# Designing a minibinder for a MarR family regulator

The target was a MarR family transcriptional regulator from Paludibacterium.

Target sequence: MSSQYERFSEALIHLLKNWRSALDTRFRPFGLSQARWHVLLKLLRANQMLAQCDLALRVGIEPASLVRLLDALEREGLVRREADPQDRRAKRVSLTDAGHALALELAAIADVMRTELLANVSPEALTQTIEVLELLERQAASLQERDAGHND

Starting binder sequence: MDPFEKLGLFLFLYRISMYSDDEEDAAVAYDLMNRVADMKTSEEFDDIYDQAMKRFPGDGYNQ

Predicted starting complex, target first:
């Protein structure tokens, strides 16, 4: 039982480490940090203008950190920001034409990488893995709800 | 050493390396993250943990 917990933790750590390293290698020619890459791909998948607070949630970062990333991306001509005409406290963000073209290239690279990652995984093994990961996500979310209720 | 403590420290540093808007912080976190992945002993864990908490004290991991 304890060796299975160690195997689980080690497998997850090295998967994430190796994935991060592969991403860095493939995206290095574009001169993008991981944070900038994630912002561009989230905007591509949304396929619409997003409020900055919604984008921060989708990326998983603090709003202030997102503003600094968007400042850099806007200077590079990859995103545009505008005030929401119905709520001036909200700024909305979308990709420029250049940002969209770049995000499509990044998405294509990510798709190839995912195909390579899964190449030798049978459909049955993949299905089982997804079911386990979805269960773990729900249990982790349940733990957060209990901690938030106790730690206020 | 608890395997989930290793995972927890790894994930903390991984997140900073991926999402920090400060390139120096991201690079330091990336280096520490890789050292967590490669460590062998509880003494190494304690050393990396102390360095991480000194460098990133306000990030909420250190409860």
């Amino acid at each position: 039982m304890s060796s299975q917990y160690e195997r689980f933790s080690e497998a997850l750590i090295h998967l994430l480490k190796n994935w991060r390293s592969a991403l860095d290698t493939r995206f290095r020619p574009f001169g993008l940090s991981q944070a900038r890459w994630h912002v561009l791909l989230k905007l591509l998948r949304a396929n619409q203008m997003l409020a900055q607070c919604d984008l921060a949630l989708r990326v998983g970062i603090e709003p202030a950190s997102l503003v600094r990333l968007l400042d850099a991306l806007e200077r590079e001509g990859l995103v545009r920001r505008e005030a929401d005409p119905q709520d001036r406290r909200a700024k909305r963000v979308s990709l420029t034409d250049a940002g969209h073209a770049l995000a499509l290239e990044l998405a294509a690279i990510a798709d190839v990488m995912r195909t390579e990652l899964l190449a030798n995984v049978s459909p049955e093994a993949l299905t089982q893995t997804i079911e386990v990961l979805e269960l773990l996500e729900r249990q982790a979310a349940s733990l957060q709800e209990r901690d938030a209720g106790h730690n206020d | 050493m608890d395997p989930f403590e290793k995972l927890g420290l790894f994930l903390f540093l991984y997140r900073i390396s991926m999402y920090s808007d400060d390139e120096e912080d991201a690079a330091v976190a990336y280096d520490l993250m890789n050292r967590v992945a490669d460590m062998k002993t509880s003494e190494e864990f304690d050393d990396i943990y102390d360095q991480a908490m000194k460098r990133f004290p306000g990030d909420g991991y250190n409860q």

Every structure and effect on binding described here came from computation rather than experiment.

## The binder's periphery and helical face

Design 1 introduced E5L in the binder's first helix and G60D and Y61A in its tail, replacing residues with no steady target contact. The predicted binding verdict was favorable. The new residues made no steady contact either, although binder M33 now rested against target R20, so the contacts offered no direct explanation. This design became the reference, the basis for subsequent substitutions and comparisons.

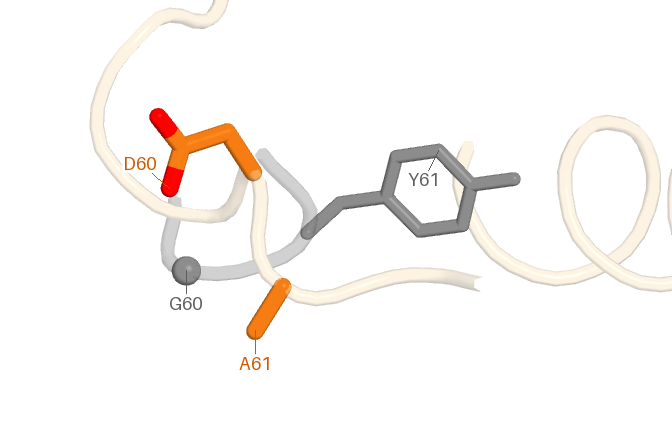
Y61A and G60D, with the old binder overlaid on the new pose, old side chains gray and new ones orange; target residues, otherwise blue, are too distant to appear. These views use one predicted model apiece and draw its polar contacts as dashes; the text goes by what most predictions agree on, which may be fewer bonds.

Design 2 combined P3L, K6L and E23Q. Binder P3 had touched target Y5 and E6, K6 had paired with target E10 and leaned on I13, and E23 had grazed target S33 and R36. The computed change in binding was a large decrease. No reliable pose emerged, leaving the loss of the lysine's salt bridge as only one possible cause.

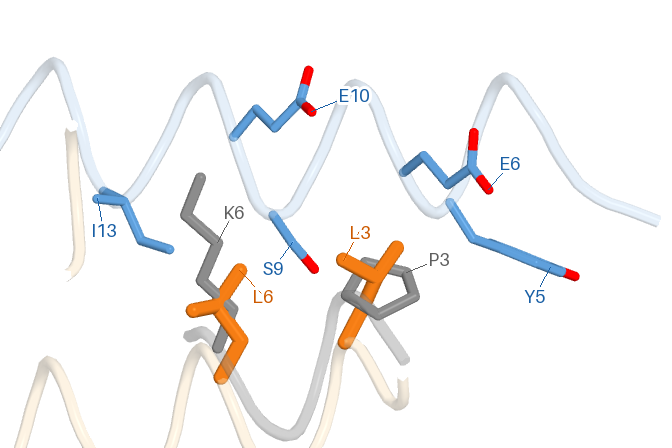
P3L and K6L beside target Y5, E6, S9, E10 and I13.

Design 3 carried L11M and D38L. Binder L11 had brushed target L16, while D38 had formed a salt bridge with target K17. Modelled in complex, the variant seemed a weaker binder. M11 settled against target L16, but L38 found no steady partner, suggesting that the lost charge pair outweighed the added packing.

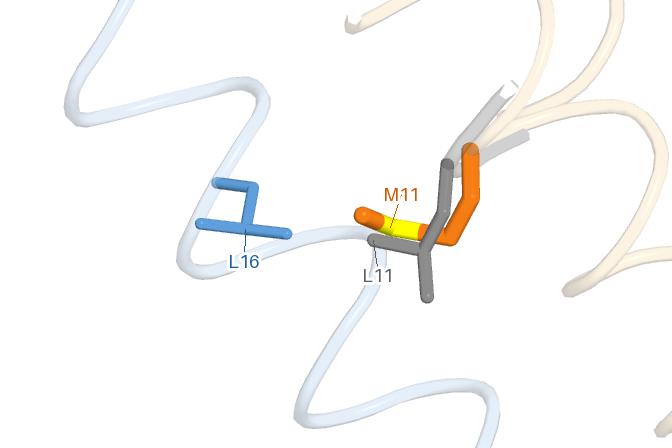
L11M beside target L16.

Design 4 made P3N, D21L and A37W. Binder P3 had met target Y5 and E6, and A37 had skimmed target I13, H14 and K17. Binder D21, in a loop, had lain against target S65, R68 and L69, hydrogen bonding to the serine and pairing with the arginine. The variant was expected to lose much affinity. W37 pressed against its neighbors, N3 kept only faint contact, and L21 moved to a patch including target H38, V39 and I61. Binder R15 and S17 lost hydrogen bonds, so a shifted pose may have been responsible.

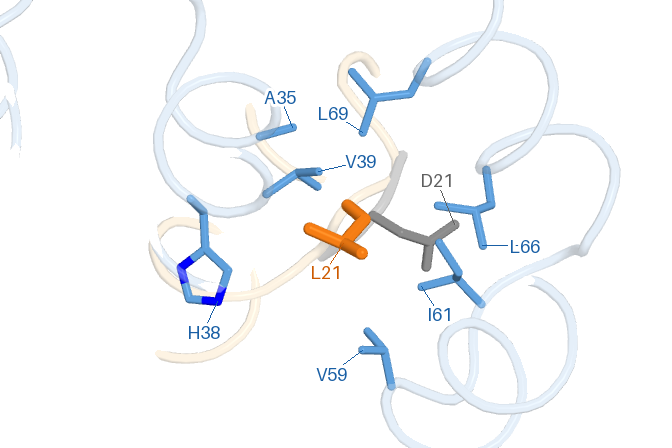
D21L near target H38, V39, V59 and I61, with the old binder overlaid on the new pose.

Design 5 placed P3K, L7K and R15K in the first helix. Binder P3 had contacted target Y5 and E6, L7 had nestled among target S9, L12 and I13, and R15 had hydrogen bonded to the backbone of target G60. The computed verdict on binding was strongly unfavorable. The complex could not be modelled confidently, though a charge in the leucine's largely nonpolar site was a plausible liability.

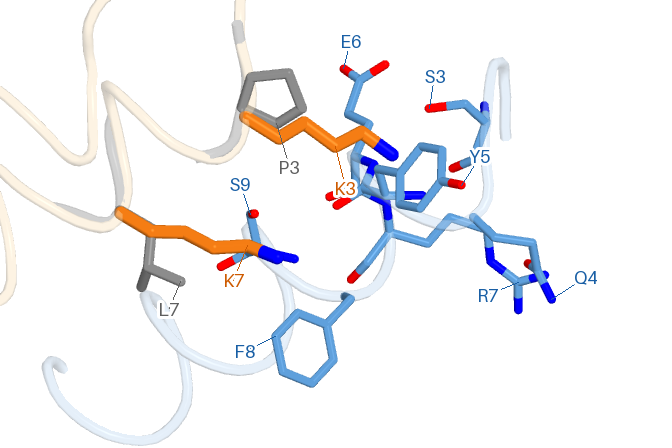
L7K and P3K near target Y5, E6, F8 and S9, with the variant overlaid on the earlier pose.

Design 6 paired P3A with S17R. Binder P3 had sat against target Y5 and E6, and S17 had hydrogen bonded to target R20. Predicted binding fell sharply. No dependable pose was available to explain this, but the new arginine might have crowded and repelled target R20. Design 1 remained the reference.

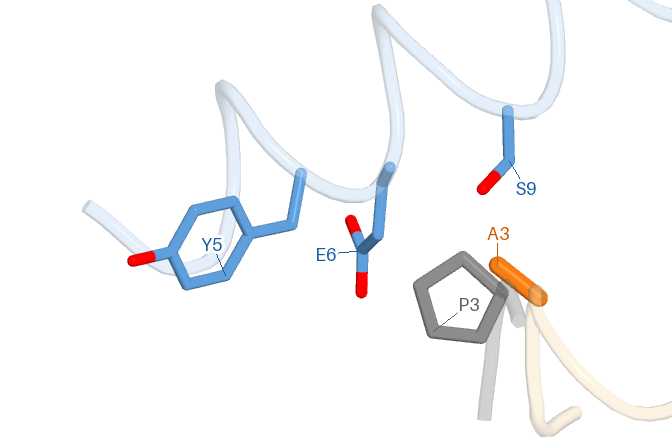
P3A beside target Y5, E6 and S9.

## The connecting loop and its flanking helices

Design 7 introduced D21W, D47S and M53R. Binder D21 had engaged target S65, R68 and L69, whereas D47 and M53, in the third helix, had no steady partners. In the modelled complex, the variant appeared to bind more strongly. W21 gave up the hydrogen bond and salt bridge but covered the same residues, and binder Y30 gained a hydrogen bond to target D24. The broad indole ring probably suited the leucine and the arginine's hydrocarbon stem, although its effect was not isolated. All three substitutions entered the reference.

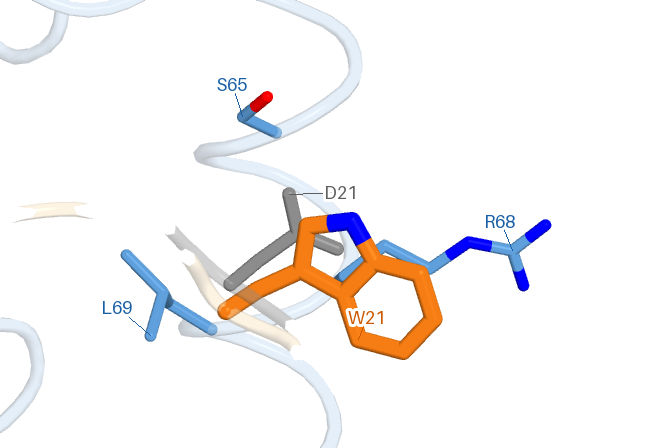
D21W beside target S65, R68 and L69.

Design 8 combined M18W, Y19F and E23N. Binder M18 had touched target R20 and Q34 and shared a backbone hydrogen bond with A35. Binder Y19 had met target H38 and I61, while E23 had contacted target S33 and paired with R36. A large loss of affinity was predicted. W18 reached further target residues, including W37, but F19 left target H38 and N23 lost the salt bridge. The added bulk apparently could not compensate, or was itself a burden.

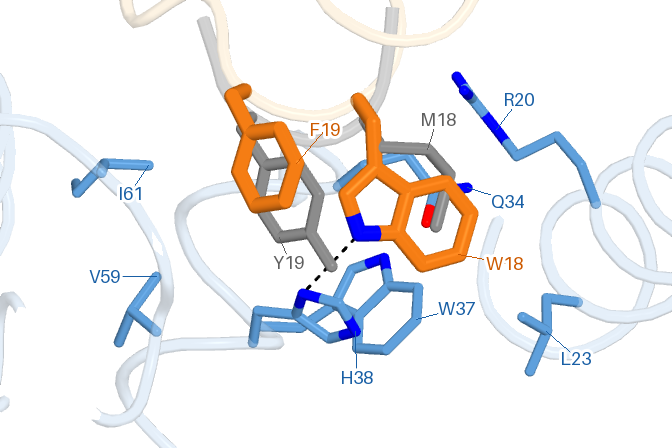
M18W and Y19F among target R20, L23, Q34, W37, H38, V59 and I61.

Design 9 carried L7F, F10M and W21Y. Binder L7 had touched target S9, L12 and I13, F10 had rested on target I13, L16 and K17, and W21 had covered the patch around target R68. The modelled binding verdict was highly unfavorable. F7 and M10 kept most of those partners, but Y21 relocated toward target H38 and V39, and binder R15 and S17 lost hydrogen bonds. As in design 4, this suggested a less suitable pose.

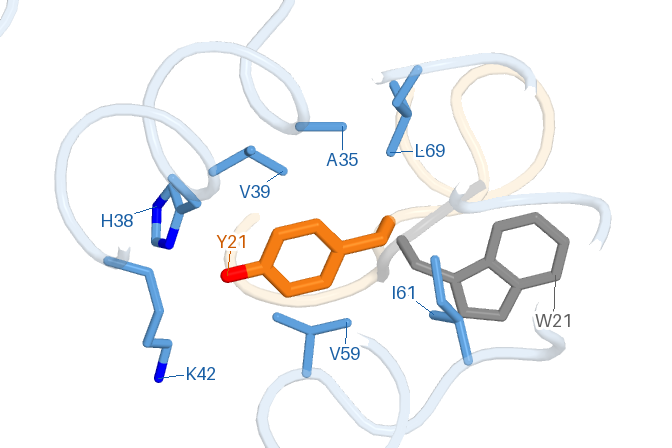
W21Y near target H38, V39, V59, I61 and L69, with the old binder overlaid on the new pose.

Design 10 made P3M and E23S, replacing the proline on target Y5 and E6 and the glutamate paired with target R36. The computed change in binding was a decrease. M3 lay against target E6, S9 and E10, S23 had no lasting contact, and binder Y30 lost its bond to target D24. Either the missing salt bridge or the loss of proline's rigidity could have contributed.

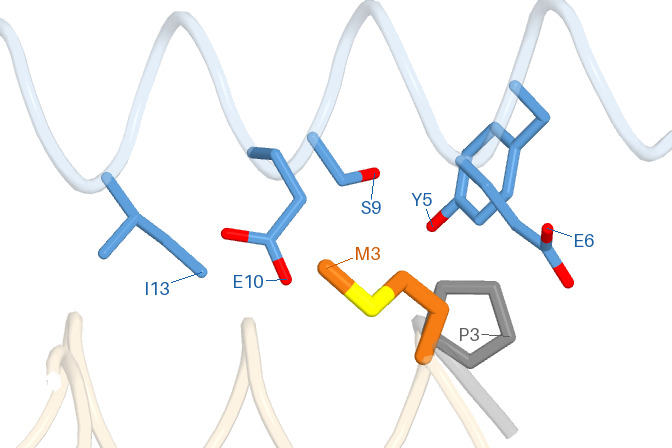
P3M beside target Y5, E6, S9, E10 and I13.

Design 11 introduced K6S and Y14V. Binder K6 had paired with target E10 and touched I13, and Y14 had leaned on target L16. Modelled with the target, the variant seemed a much weaker binder. S6 only grazed target I13, and V14 made no steady contact. Both side chains were probably too short to reach across the interface.

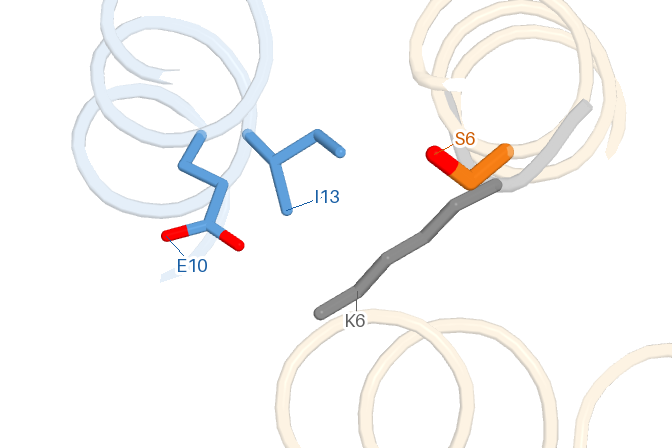
K6S beside target E10 and I13.

Design 12 paired Y19L with N34K. Binder Y19 had contacted target H38 and I61, and N34, in the second helix, had rested on target K17. The variant was expected to gain affinity. L19 kept both partners, while K34 scarcely met target K17, which binder M33 now touched. Binder Y30 lost its bond to target D24. Leucine may have fitted its site more comfortably than tyrosine, but the contacts did not settle the cause. Both substitutions joined the reference.

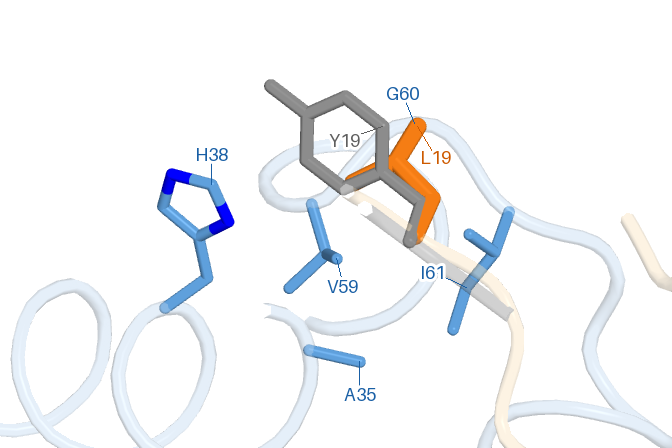
Y19L among target A35, H38, V59, G60 and I61.

## The central contacts and the adjoining loop

Design 13 combined P3Y and M18Q. Binder P3 had met target Y5 and E6, and M18 had filled a site among target R20, L23, Q34 and H38. The predicted binding verdict was strongly unfavorable. Y3 lost target Y5, and Q18 hydrogen bonded to target H38 but withdrew from R20, L23 and Q34. A polar amide was perhaps a poor replacement for methionine's flexible, nonpolar chain.

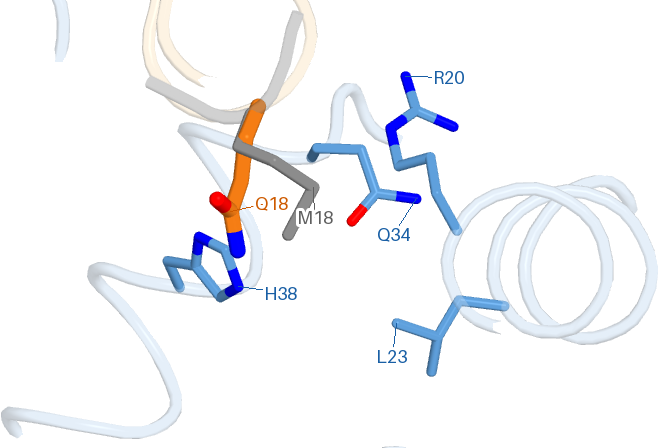
M18Q among target R20, L23, Q34 and H38.

Design 14 carried K6M, F10Y and Y30S. Binder K6 had paired with target E10, F10 had covered target I13, L16 and K17, and Y30 had lain against target R20. Computed binding decreased greatly. No trustworthy pose resulted, so a lost charge pair, a buried hydroxyl and a missing ring all remained possible causes.

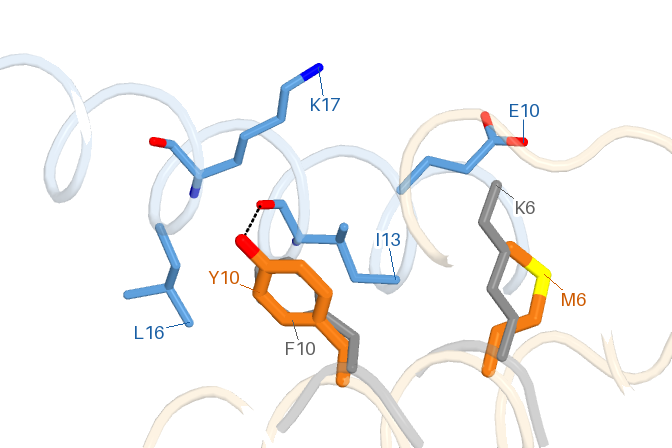
F10Y and K6M beside target E10, I13, L16 and K17.

Design 15 made R15W, Y30P and N62A. Binder R15 had bonded to the backbone of target G60, Y30 had touched target R20, and N62 had no steady partner. In the model, the variant seemed a far weaker binder. Its placement was uncertain, but proline may have distorted the second helix, and tryptophan may have been unable to mimic arginine's hydrogen bond.

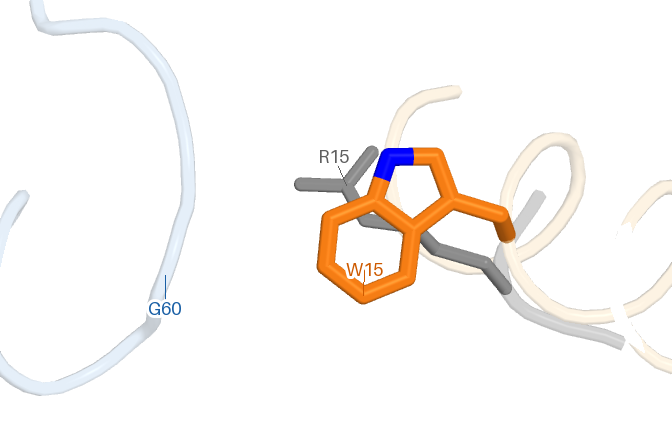
R15W near target G60, with the variant overlaid on the earlier pose.

Design 16 introduced L11A and W21D. Binder L11 had brushed target L16, and W21 had covered target S65, R68 and L69. The variant was predicted to lose affinity. A11 made no steady contact, while D21 recovered its hydrogen bond to target S65 and salt bridge with R68. Together with design 7, this suggested that the patch preferred a broad ring to a charge pair, although neither design changed position 21 alone.

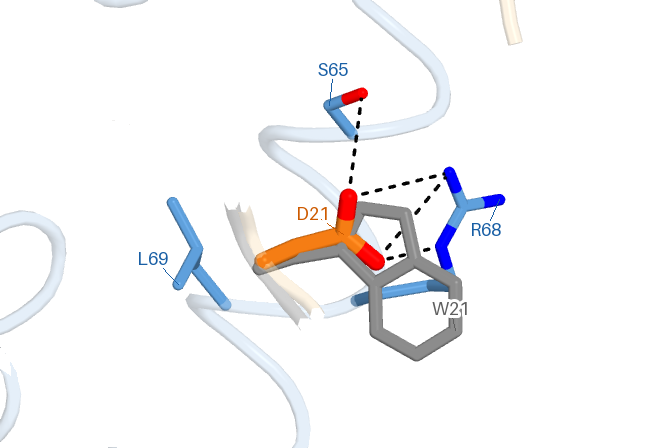
W21D beside target S65, R68 and L69.

## The whole interface

Design 12 was the best overall, with predicted binding far better than that of the starting binder. It carried E5L, Y19L, D21W, N34K, D47S, M53R, G60D and Y61A.

Final binder sequence: MDPFLKLGLFLFLYRISMLSWDEEDAAVAYDLMKRVADMKTSEEFDSIYDQARKRFPGDDANQ

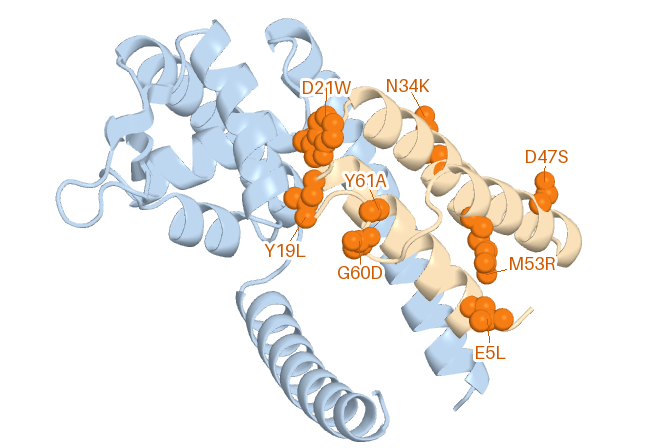
The final complex, with the target pale blue, the binder pale orange and the side chains that differ from the start as orange spheres.

The predictions favored a largely nonpolar first helix face, with binder P3 on target Y5 and E6, and binder L7, F10 and Y14 along target L12, I13 and L16. They favored flexible methionine at binder position 18 and leucine at 19 near target H38, followed by tryptophan at 21 over target S65, R68 and L69. Around this packing, binder K6, E23 and D38 supplied opposite charges for target E10, R36 and K17, respectively. Binder R15 hydrogen bonded to the backbone of target G60, and the small binder S17 to target R20, against which binder Y30 and M33 rested.

Because substitutions came in groups, the cautions applied to combinations. The predictions disfavored designs that replaced binder P3, removed those three salt bridges, put charge or extra bulk at 7 or 17, shortened the aromatic residues at 14 or 30, made 18 polar or bulky, or drew residue 21 toward target H38 and V39.